# Reshaping a minibinder against an AsnC family protein

The target was an AsnC family protein from Actinomycetes, possibly a single domain of it. Its binding site comprised a largely hydrophobic sheet face, the adjoining loops and the C-terminal tail.

Target sequence: MALASPGPIRIAKGAAAESHNPNSHYPNSRYPNRSVRCHVVVQAYILIQTEVGKAASVAEAIAGIAGVVLAEDVTGPYDVIARVEANTVDELGKLVIAKIQDVPGITRTLTCTVVHV

Starting 72-residue minibinder: DILEFMFRYAYPKLSPEQRERLEKMRANPEGVTERLFEEDGRVTAIFVLDDPDEPEPLPMAFSFPAEALRAQ

Computed backbone of the complex, before any changes:
């Protein structure tokens, strides 16, 4: 069995890193700063089938939706792959139902959450 | 064989439901579509089991260090 290698390399980068001052014992120069972020987010890939010839337009439309980190047209049994992030599984479902499904040219979606191992 | 790698690498770390899903894929490899891509030292592996007797395809997506795959 050969490895499948689709080779899509246009994946967007993650969130911007915050600066820090780890070496000082000044009372509030290192840790009291408000760099706390919500680190518990749900990441998922949405696999999308489109009408013939619509993959590029669908990918472009999806890439503009809040919560979509990247969207690319691809080859294979699905036409577009989108990486999405949301605060909860329920919000992810709302994103799929309300925003992505309204994009013209989509025929089917399949959502898979990412297992980090 | 990436599916066999997932059994060696990821399976011990999975929940029982995730293990069952991966076992279904191993049992019907002809119905599994595999997609791999790599970014920033991590591999994403996406598997979809499409069984015509089932109403919906069965997906799984994994993210793991690329070094783990290269150690094979």
């Amino acid at each position: 069995m050969a490895l499948a290698s689709p080779g899509p390399i246009r994946i967007a980068k993650g969130a911007a890193a915050e600066s820090h001052n780890p070496n000082s014992h000044y009372p509030n120069s290192r840790y009291p700063n408000r760099s706390v972020r919500c680190h518990v987010v749900v990441q998922a890939y949405i696999l999308i089938q489109t009408e013939v010839g619509k993959a590029a337009s669908v990918a472009e439309a999806i890439a503009g939706i809040a919560g979509v980190v990247l969207a690319e047209d691809v080859t294979g049994p699905y036409d577009v792959i989108a990486r999405v992030e949301a605060n909860t599984v329920d919000e992810l479902g709302k994103l799929v139902i309300a925003k992505i499904q309204d994009v013209p040219g989509i025929t089917r979606t399949l959502t898979c959450t990412v297992v980090h191992v | 064989d990436i599916l066999e790698f997932m059994f060696r690498y990821a399976y011990p770390k999975l929940s029982p439901e995730q293990r069952e899903r991966l076992e279904k894929m191993r049992a019907n490899p002809e119905g599994v579509t595999e997609r791999l891509f790599e970014e920033d030292g991590r591999v994403t592996a996406i598997f979809v089991l499409d069984d015509p007797d089932e109403p919906e395809p069965l997906p799984m997506a994994f993210s793991f260090p690329a070094e783990a795959l290269r150690a094979q």

The structures and binding effects described here, however plausible, were computed rather than measured.

At the outset, the binder's third strand paired with target Val115 and Val117, while its helices leaned on that same tail. Its other strands covered target Tyr45, Val74, Pro77, Tyr78 and Ile81. Each step mutated the template, meaning the best design so far.

## Step 1: glutamate 39 to aspartate, serine 63 to glutamate

Binder Glu39 grazed target Arg83, while Ser63 paired with the target's tail and touched its His116. I read the prediction as a gain for binding, and this became the template.

The pose shifted, and Glu63 kept the pairing while adding a salt bridge to target Arg83 and a hydrogen bond to His116. That probably helped, although the mutations were not tested separately.

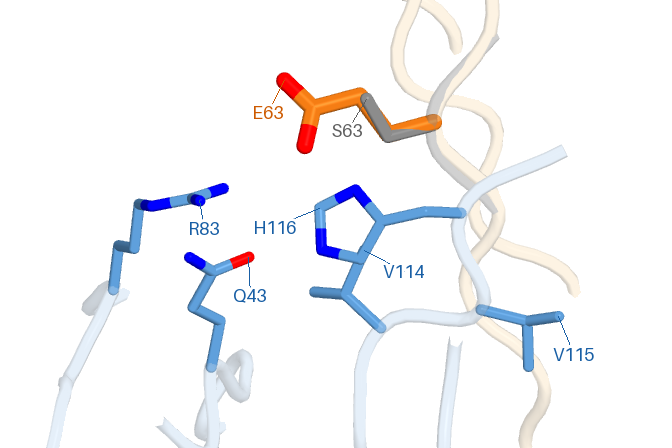
Serine 63 to glutamate, with the old side chain gray, the new one orange and target residues, including Arg83 and His116, blue. Here and below, any dashes link polar atoms that lie close in one sampled model; only those that persist from model to model count as bonds in the text.

## Step 2: arginine 35 to alanine, glutamate 63 to glutamine

Binder Arg35 lay against target Val74 and Ile81 and bonded to Thr75's backbone; Glu63 held target Arg83 and His116. These mutations were expected to weaken binding greatly.

Ala35 made no lasting contact, and Gln63 lost the salt bridge. Either loss could have been responsible.

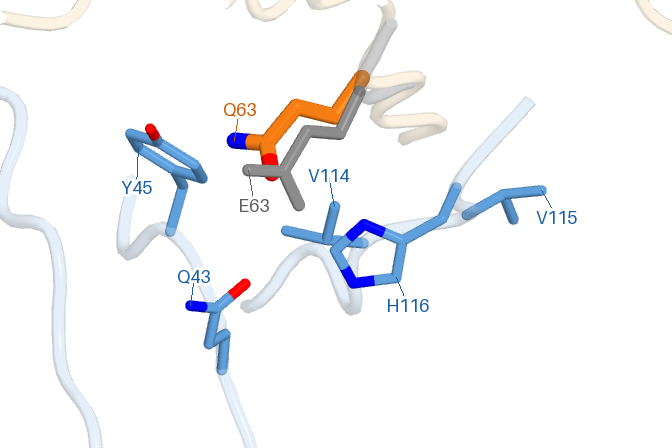
Glutamate 63 to glutamine beside target Val114, Val115 and His116.

## Step 3: tyrosine 9 to phenylalanine, glutamate 63 to aspartate

Binder Tyr9 hydrogen-bonded to target Val117's backbone, and Glu63 linked target Arg83 and His116. With both mutated, the modelled complex seemed much more loosely bound.

The salt bridge survived, but the side-chain hydrogen bonds to target Val117 and His116 disappeared. Preserving ring and charge was apparently insufficient.

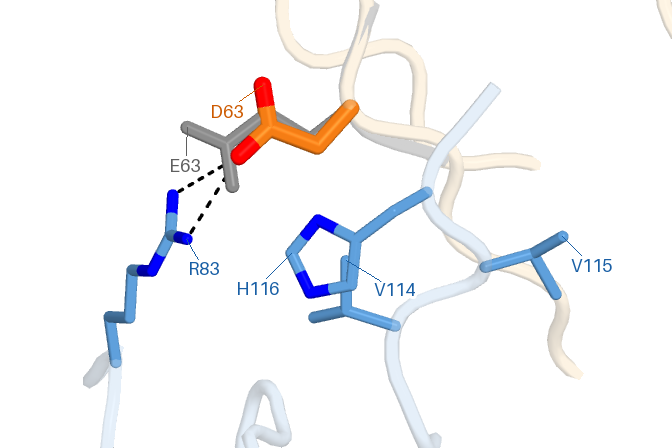
Glutamate 63 to aspartate near target Arg83 and His116.

## Step 4: alanine 10 to phenylalanine, lysine 13 to arginine

Both first-helix residues rested on target Val117. So mutated, the binder was predicted to bind far less strongly.

Phe10 reached target Val115, but the pose moved, breaking Tyr9's hydrogen bond and Phe64's contact with target Val117. I suspect the added bulk crowded the tail.

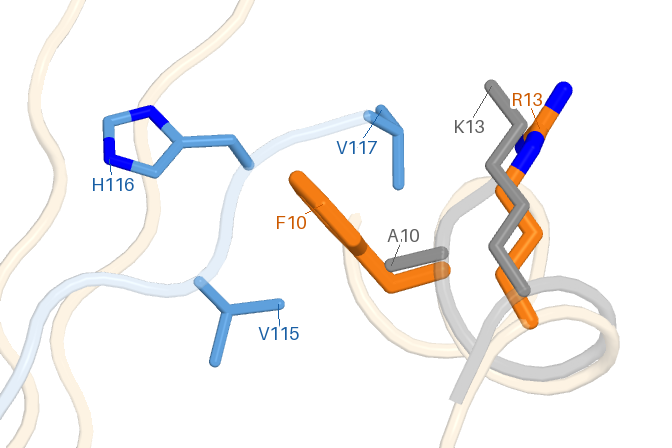
Alanine 10 to phenylalanine and lysine 13 to arginine around target Val115 through Val117.

## Step 5: glutamine 18 to phenylalanine, valine 48 to aspartate

Binder Gln18 touched target Val115, and Val48, in the second strand, met target Tyr78. To my eye, this was a large predicted loss.

Phe18 kept its partner, and Asp48 hydrogen-bonded to target Tyr78 in a shifted pose. That bond may not have repaid placing a charge on a hydrophobic face.

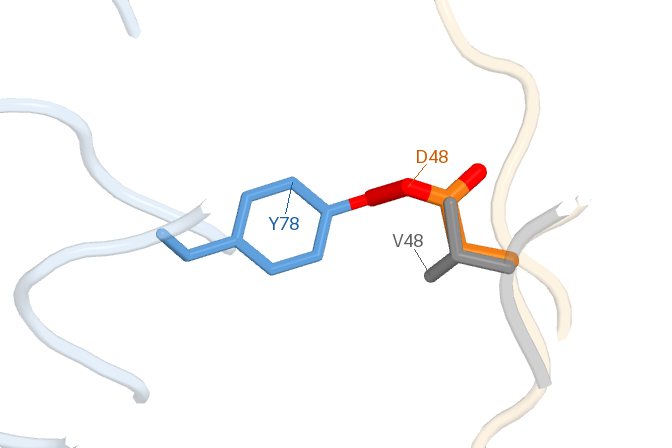
Valine 48 to aspartate beside target Tyr78.

## Step 6: proline 59 to methionine, glutamate 63 to asparagine

In the third strand, Pro59 sat on target Leu110 and Cys112, and Glu63 engaged target Arg83 and His116. The pair was expected to weaken binding sharply.

Met59 additionally reached target Tyr45 and Leu47, but Asn63 lost both of glutamate's polar side-chain interactions, which perhaps outweighed the extra packing.

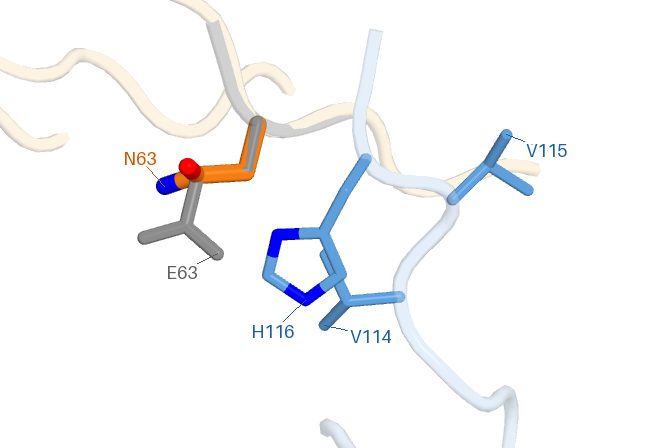
Glutamate 63 to asparagine alongside target Val114 through His116.

## Step 7: leucine 14 to tyrosine, alanine 61 to methionine

Binder Leu14 brushed the target's tail, while Ala61 touched target Val114 and paired with Val115. With these mutations, the computed complex seemed far looser.

No reliable pose emerged, so contacts could not explain the result.

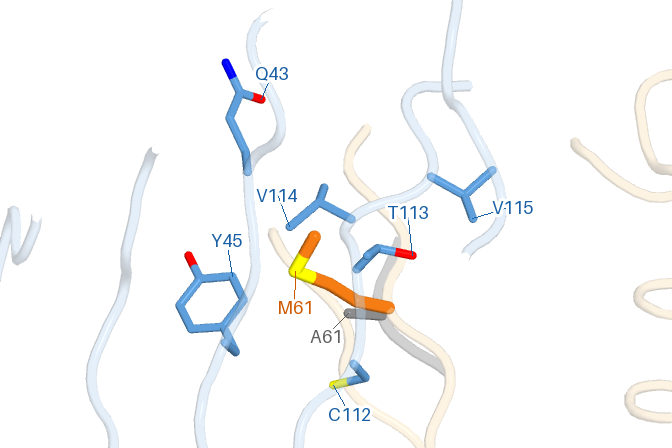
Alanine 61 to methionine, overlaid on the template's pose near target Val114 and Val115.

## Step 8: glutamate 20 to arginine, arginine 35 to tryptophan

Binder Glu20 had no stable partner; Arg35, in the first strand, met target Val74, Thr75 and Ile81. Mutated this way, the binder was predicted to bind more strongly, and it became the template.

Trp35 kept arginine's contacts and added target Leu47, Pro77 and Tyr78. An indole plausibly suited this hydrophobic patch while still donating a hydrogen bond to Thr75's backbone. Binder Arg20 remained unengaged, though its contribution was not isolated.

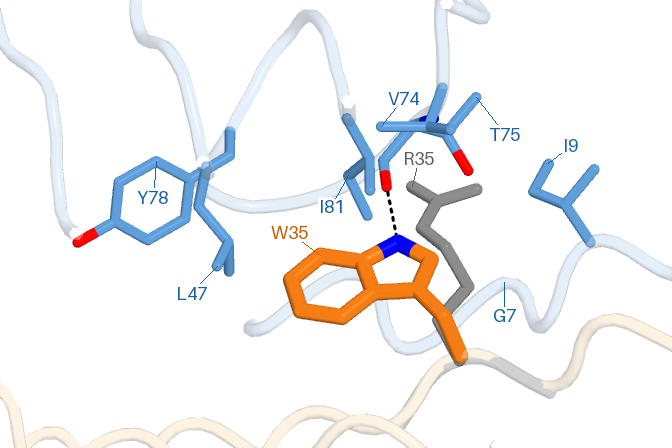
Arginine 35 to tryptophan among target Leu47, Val74, Thr75, Tyr78 and Ile81.

## Step 9: tryptophan 35 to leucine, aspartate 39 to glutamate

Binder Trp35 covered that patch, and Asp39 now touched target Lys13. As I see it, the prediction was a heavy loss.

The binder shifted, leaving Leu35 on target Pro6 alone and Glu39 with only glancing contacts. Leucine probably lacked the necessary breadth and hydrogen-bond donor.

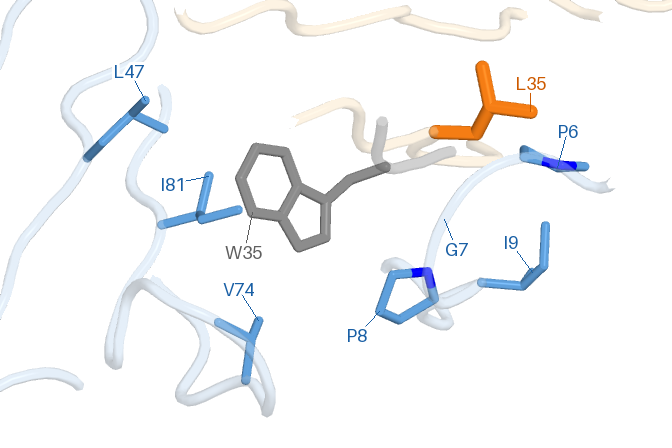
Tryptophan 35 to leucine with target Pro6, Leu47, Val74 and Ile81.

## Step 10: lysine 13 to leucine, phenylalanine 62 to histidine

Binder Lys13 and Phe62 lay against target Val117 and Val115, respectively. Replacing them was expected to weaken binding substantially.

Leu13 scarcely reached its valine, while His62 kept contact in an altered pose. A shorter chain and a more polar ring may have covered the tail less well.

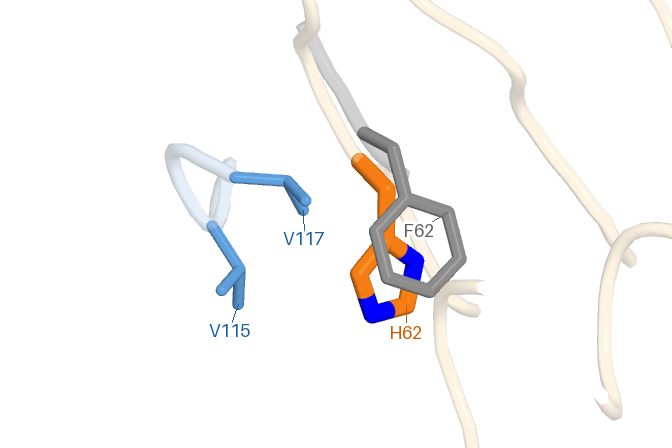
Phenylalanine 62 to histidine beside target Val115 and Val117.

## Step 11: leucine 36 to methionine, glutamate 63 to histidine

Binder Leu36 skimmed target Pro8 through Ile11, and Glu63 bridged to target Arg83. With these changes, the modelled complex seemed much less tightly bound.

The pose was too uncertain to interpret, although losing the negative charge was a plausible cause.

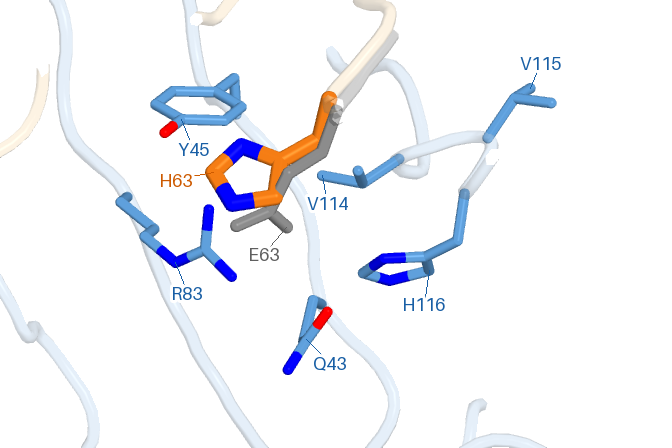
Glutamate 63 to histidine, overlaid on the template's pose near target Arg83 and His116.

## Step 12: leucine 36 to glutamine, proline 57 to tryptophan

Binder Leu36 was barely engaged, whereas loop residue Pro57 rested on target Leu110. Thus mutated, the binder was predicted to bind much less strongly.

Gln36 met target Tyr45 and Ile81, Trp57 found no steady partner, and the binder's helices lost some tail contacts. The rearrangement apparently cost more than it brought.

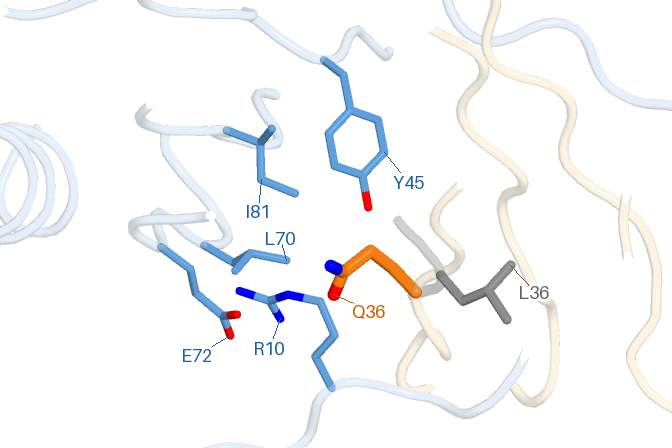
Leucine 36 to glutamine near target Tyr45 and Ile81.

## Step 13: lysine 13 to tyrosine, phenylalanine 37 to leucine

Binder Lys13 touched target Val117, and Phe37 touched target Ile81. I took this prediction as a loss for binding.

Tyr13 spanned target Val115 and Val117, while Leu37 moved to target Ile11. Binder Tyr9, Ala10 and Gln18 lost their packing against the tail, probably a poor trade.

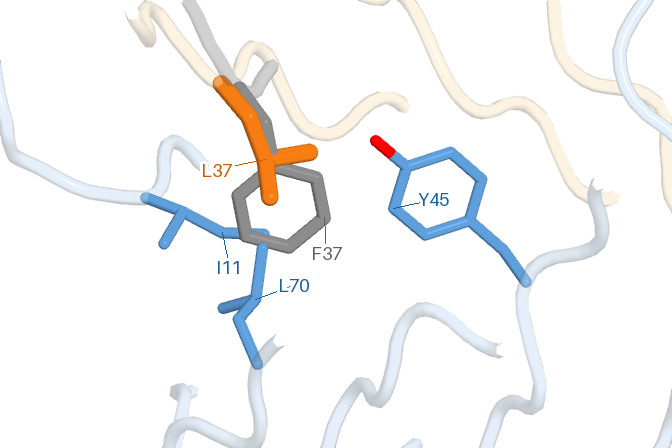
Phenylalanine 37 to leucine with target Ile11, Tyr45 and Leu70.

## Step 14: valine 43 to alanine, isoleucine 46 to leucine

In the second strand, Val43 lacked a steady target contact, while Ile46 nestled against target Tyr45, Leu47 and Ile81. These mutations were expected to weaken binding severely.

Leu46 kept only target Leu47 and gained Cys112 as the pose slid. Both mutations removed beta branching, which may have supported the strand's shape.

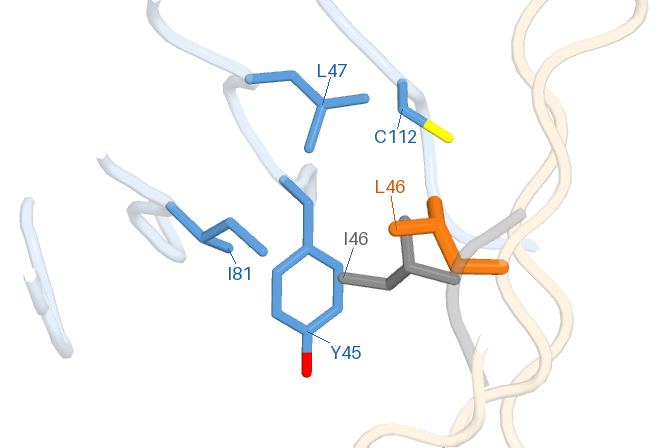
Isoleucine 46 to leucine among target Tyr45, Leu47, Ile81 and Cys112.

## Step 15: glutamate 34 to leucine, aspartate 40 to glutamate

Binder Glu34 grazed target Pro6 and Gly7; Asp40 had no stable partner. With both replaced, the computed complex seemed about as tightly bound, and the template stayed.

Leu34 found target Ile9 in a shifted pose, perhaps too peripheral a contact to matter.

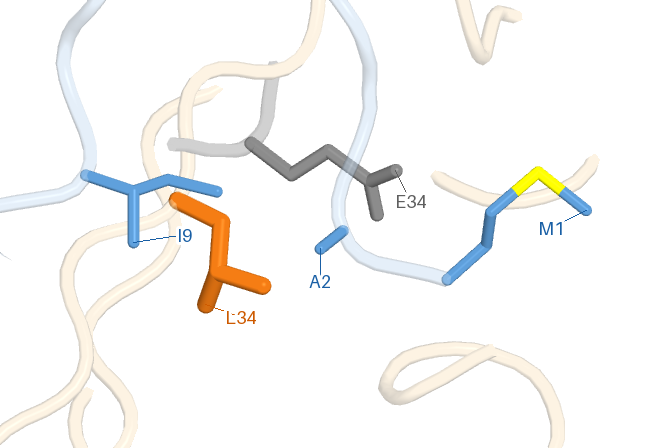
Glutamate 34 to leucine near target Met1, Ala2 and Ile9.

## Step 16: aspartate 39 to glutamine, glutamate 63 to valine

Binder Asp39 touched target Lys13, and Glu63 held target Arg83 and His116. Without these acids, the binder was predicted to bind less strongly.

Gln39 made only faint contacts. Val63 preserved the backbone pairing and touched target Val114 and His116, but packing seemingly could not replace the polar interactions.

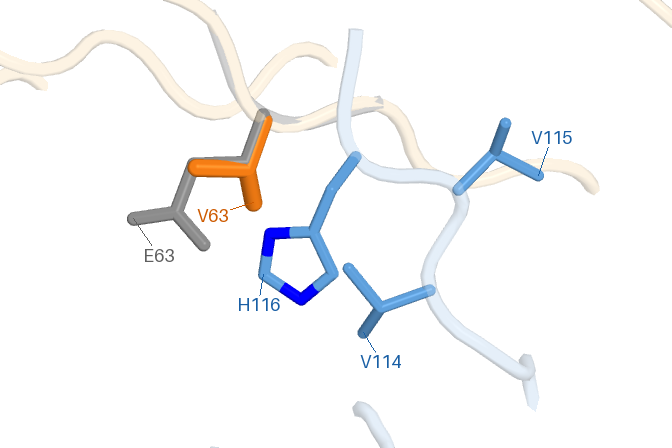
Glutamate 63 to valine alongside target Val114 through His116.

## Step 17: threonine 33 to tyrosine, aspartate 50 to leucine

Binder Thr33 touched target Pro77, while loop residue Asp50 had no lasting contact. I saw a predicted gain here, and both mutations entered the template.

Tyr33 and Leu50 both lay against target Pro77, and the tyrosine also reached target Ala4. Together they probably buried more of the nonpolar proline ring.

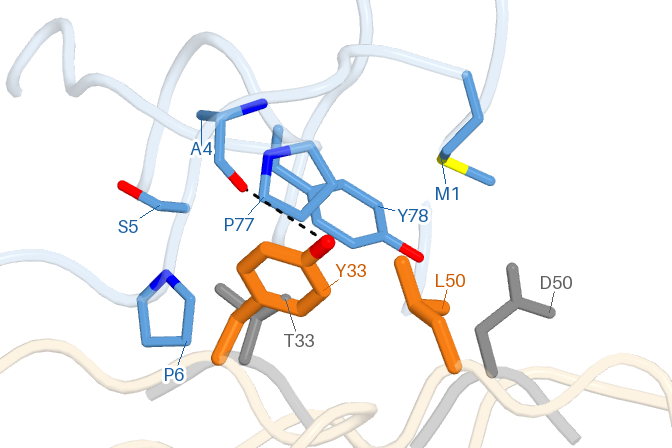
Threonine 33 to tyrosine and aspartate 50 to leucine around target Ala4, Pro77 and Tyr78.

## Step 18: leucine 50 to tyrosine, alanine 61 to proline

Binder Leu50 covered target Pro77, and Ala61 paired with target Val115. The mutations were expected to weaken binding markedly.

Both contacts persisted and Pro61 added target Cys112 and Thr113, but Trp35 lost target Leu47 and Val48 lost target Leu110. Proline may have distorted the strand, though the contacts left this unsettled.

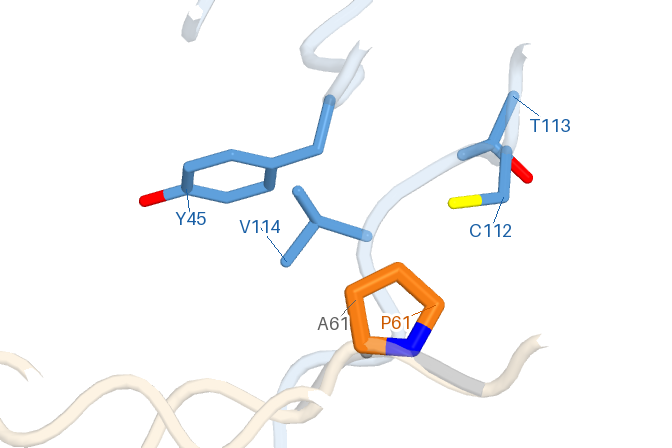
Alanine 61 to proline near target Cys112 and Thr113.

## Step 19: tyrosine 9 to phenylalanine, tryptophan 35 to methionine

Binder Tyr9 and Trp35 hydrogen-bonded to the target backbone at Val117 and Thr75, respectively. With these mutations, the modelled complex seemed far more loosely bound.

Both bonds vanished, and Met35 retained only target Val74 and Ile81. Lost polar anchoring and reduced coverage could each have contributed.

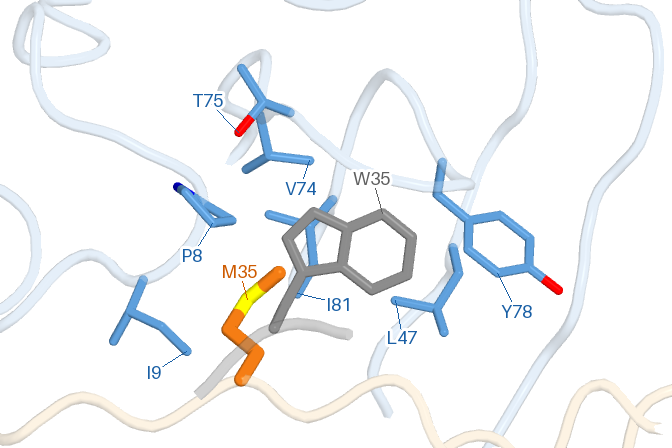
Tryptophan 35 to methionine among target Val74, Thr75 and Ile81.

## The resulting design

The best design came from step 17 and was predicted to bind far more strongly than the start. It carried Asp39 and Glu63 from step 1, Arg20 and Trp35 from step 8, and finally Tyr33 and Leu50.

Final sequence: DILEFMFRYAYPKLSPEQRRRLEKMRANPEGVYEWLFEDDGRVTAIFVLLDPDEPEPLPMAFEFPAEALRAQ

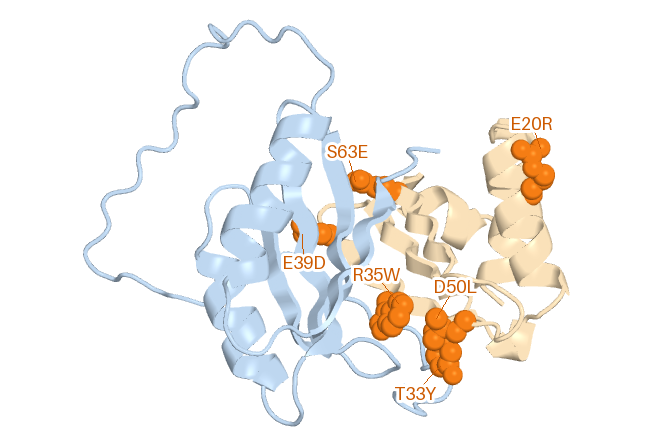
The final complex, with the target pale blue, the binder pale orange and side chains differing from the start as orange spheres.

## What this target wants

The predictions favored a binder strand paired with the target's tail through Ala61 and Glu63. Of the residues tried at binder position 63, only glutamate made polar side-chain bonds to both target Arg83 and His116. Binder Tyr9, a small Ala10, Lys13, Phe62 and Phe64 enclosed the tail's valines.

On the sheet face, they favored a broad aromatic hydrogen-bond donor at binder position 35, beta-branched hydrophobic residues at 46 and 48, and nonpolar surface at 33 and 50 against target Pro77.

They disfavored shrinking binder Trp35, replacing Glu63, removing Tyr9's hydroxyl, placing a charge at 48, adding bulk at 10 or 61, and putting proline at 61. Because mutations always came in pairs, each single-position preference remained an inference.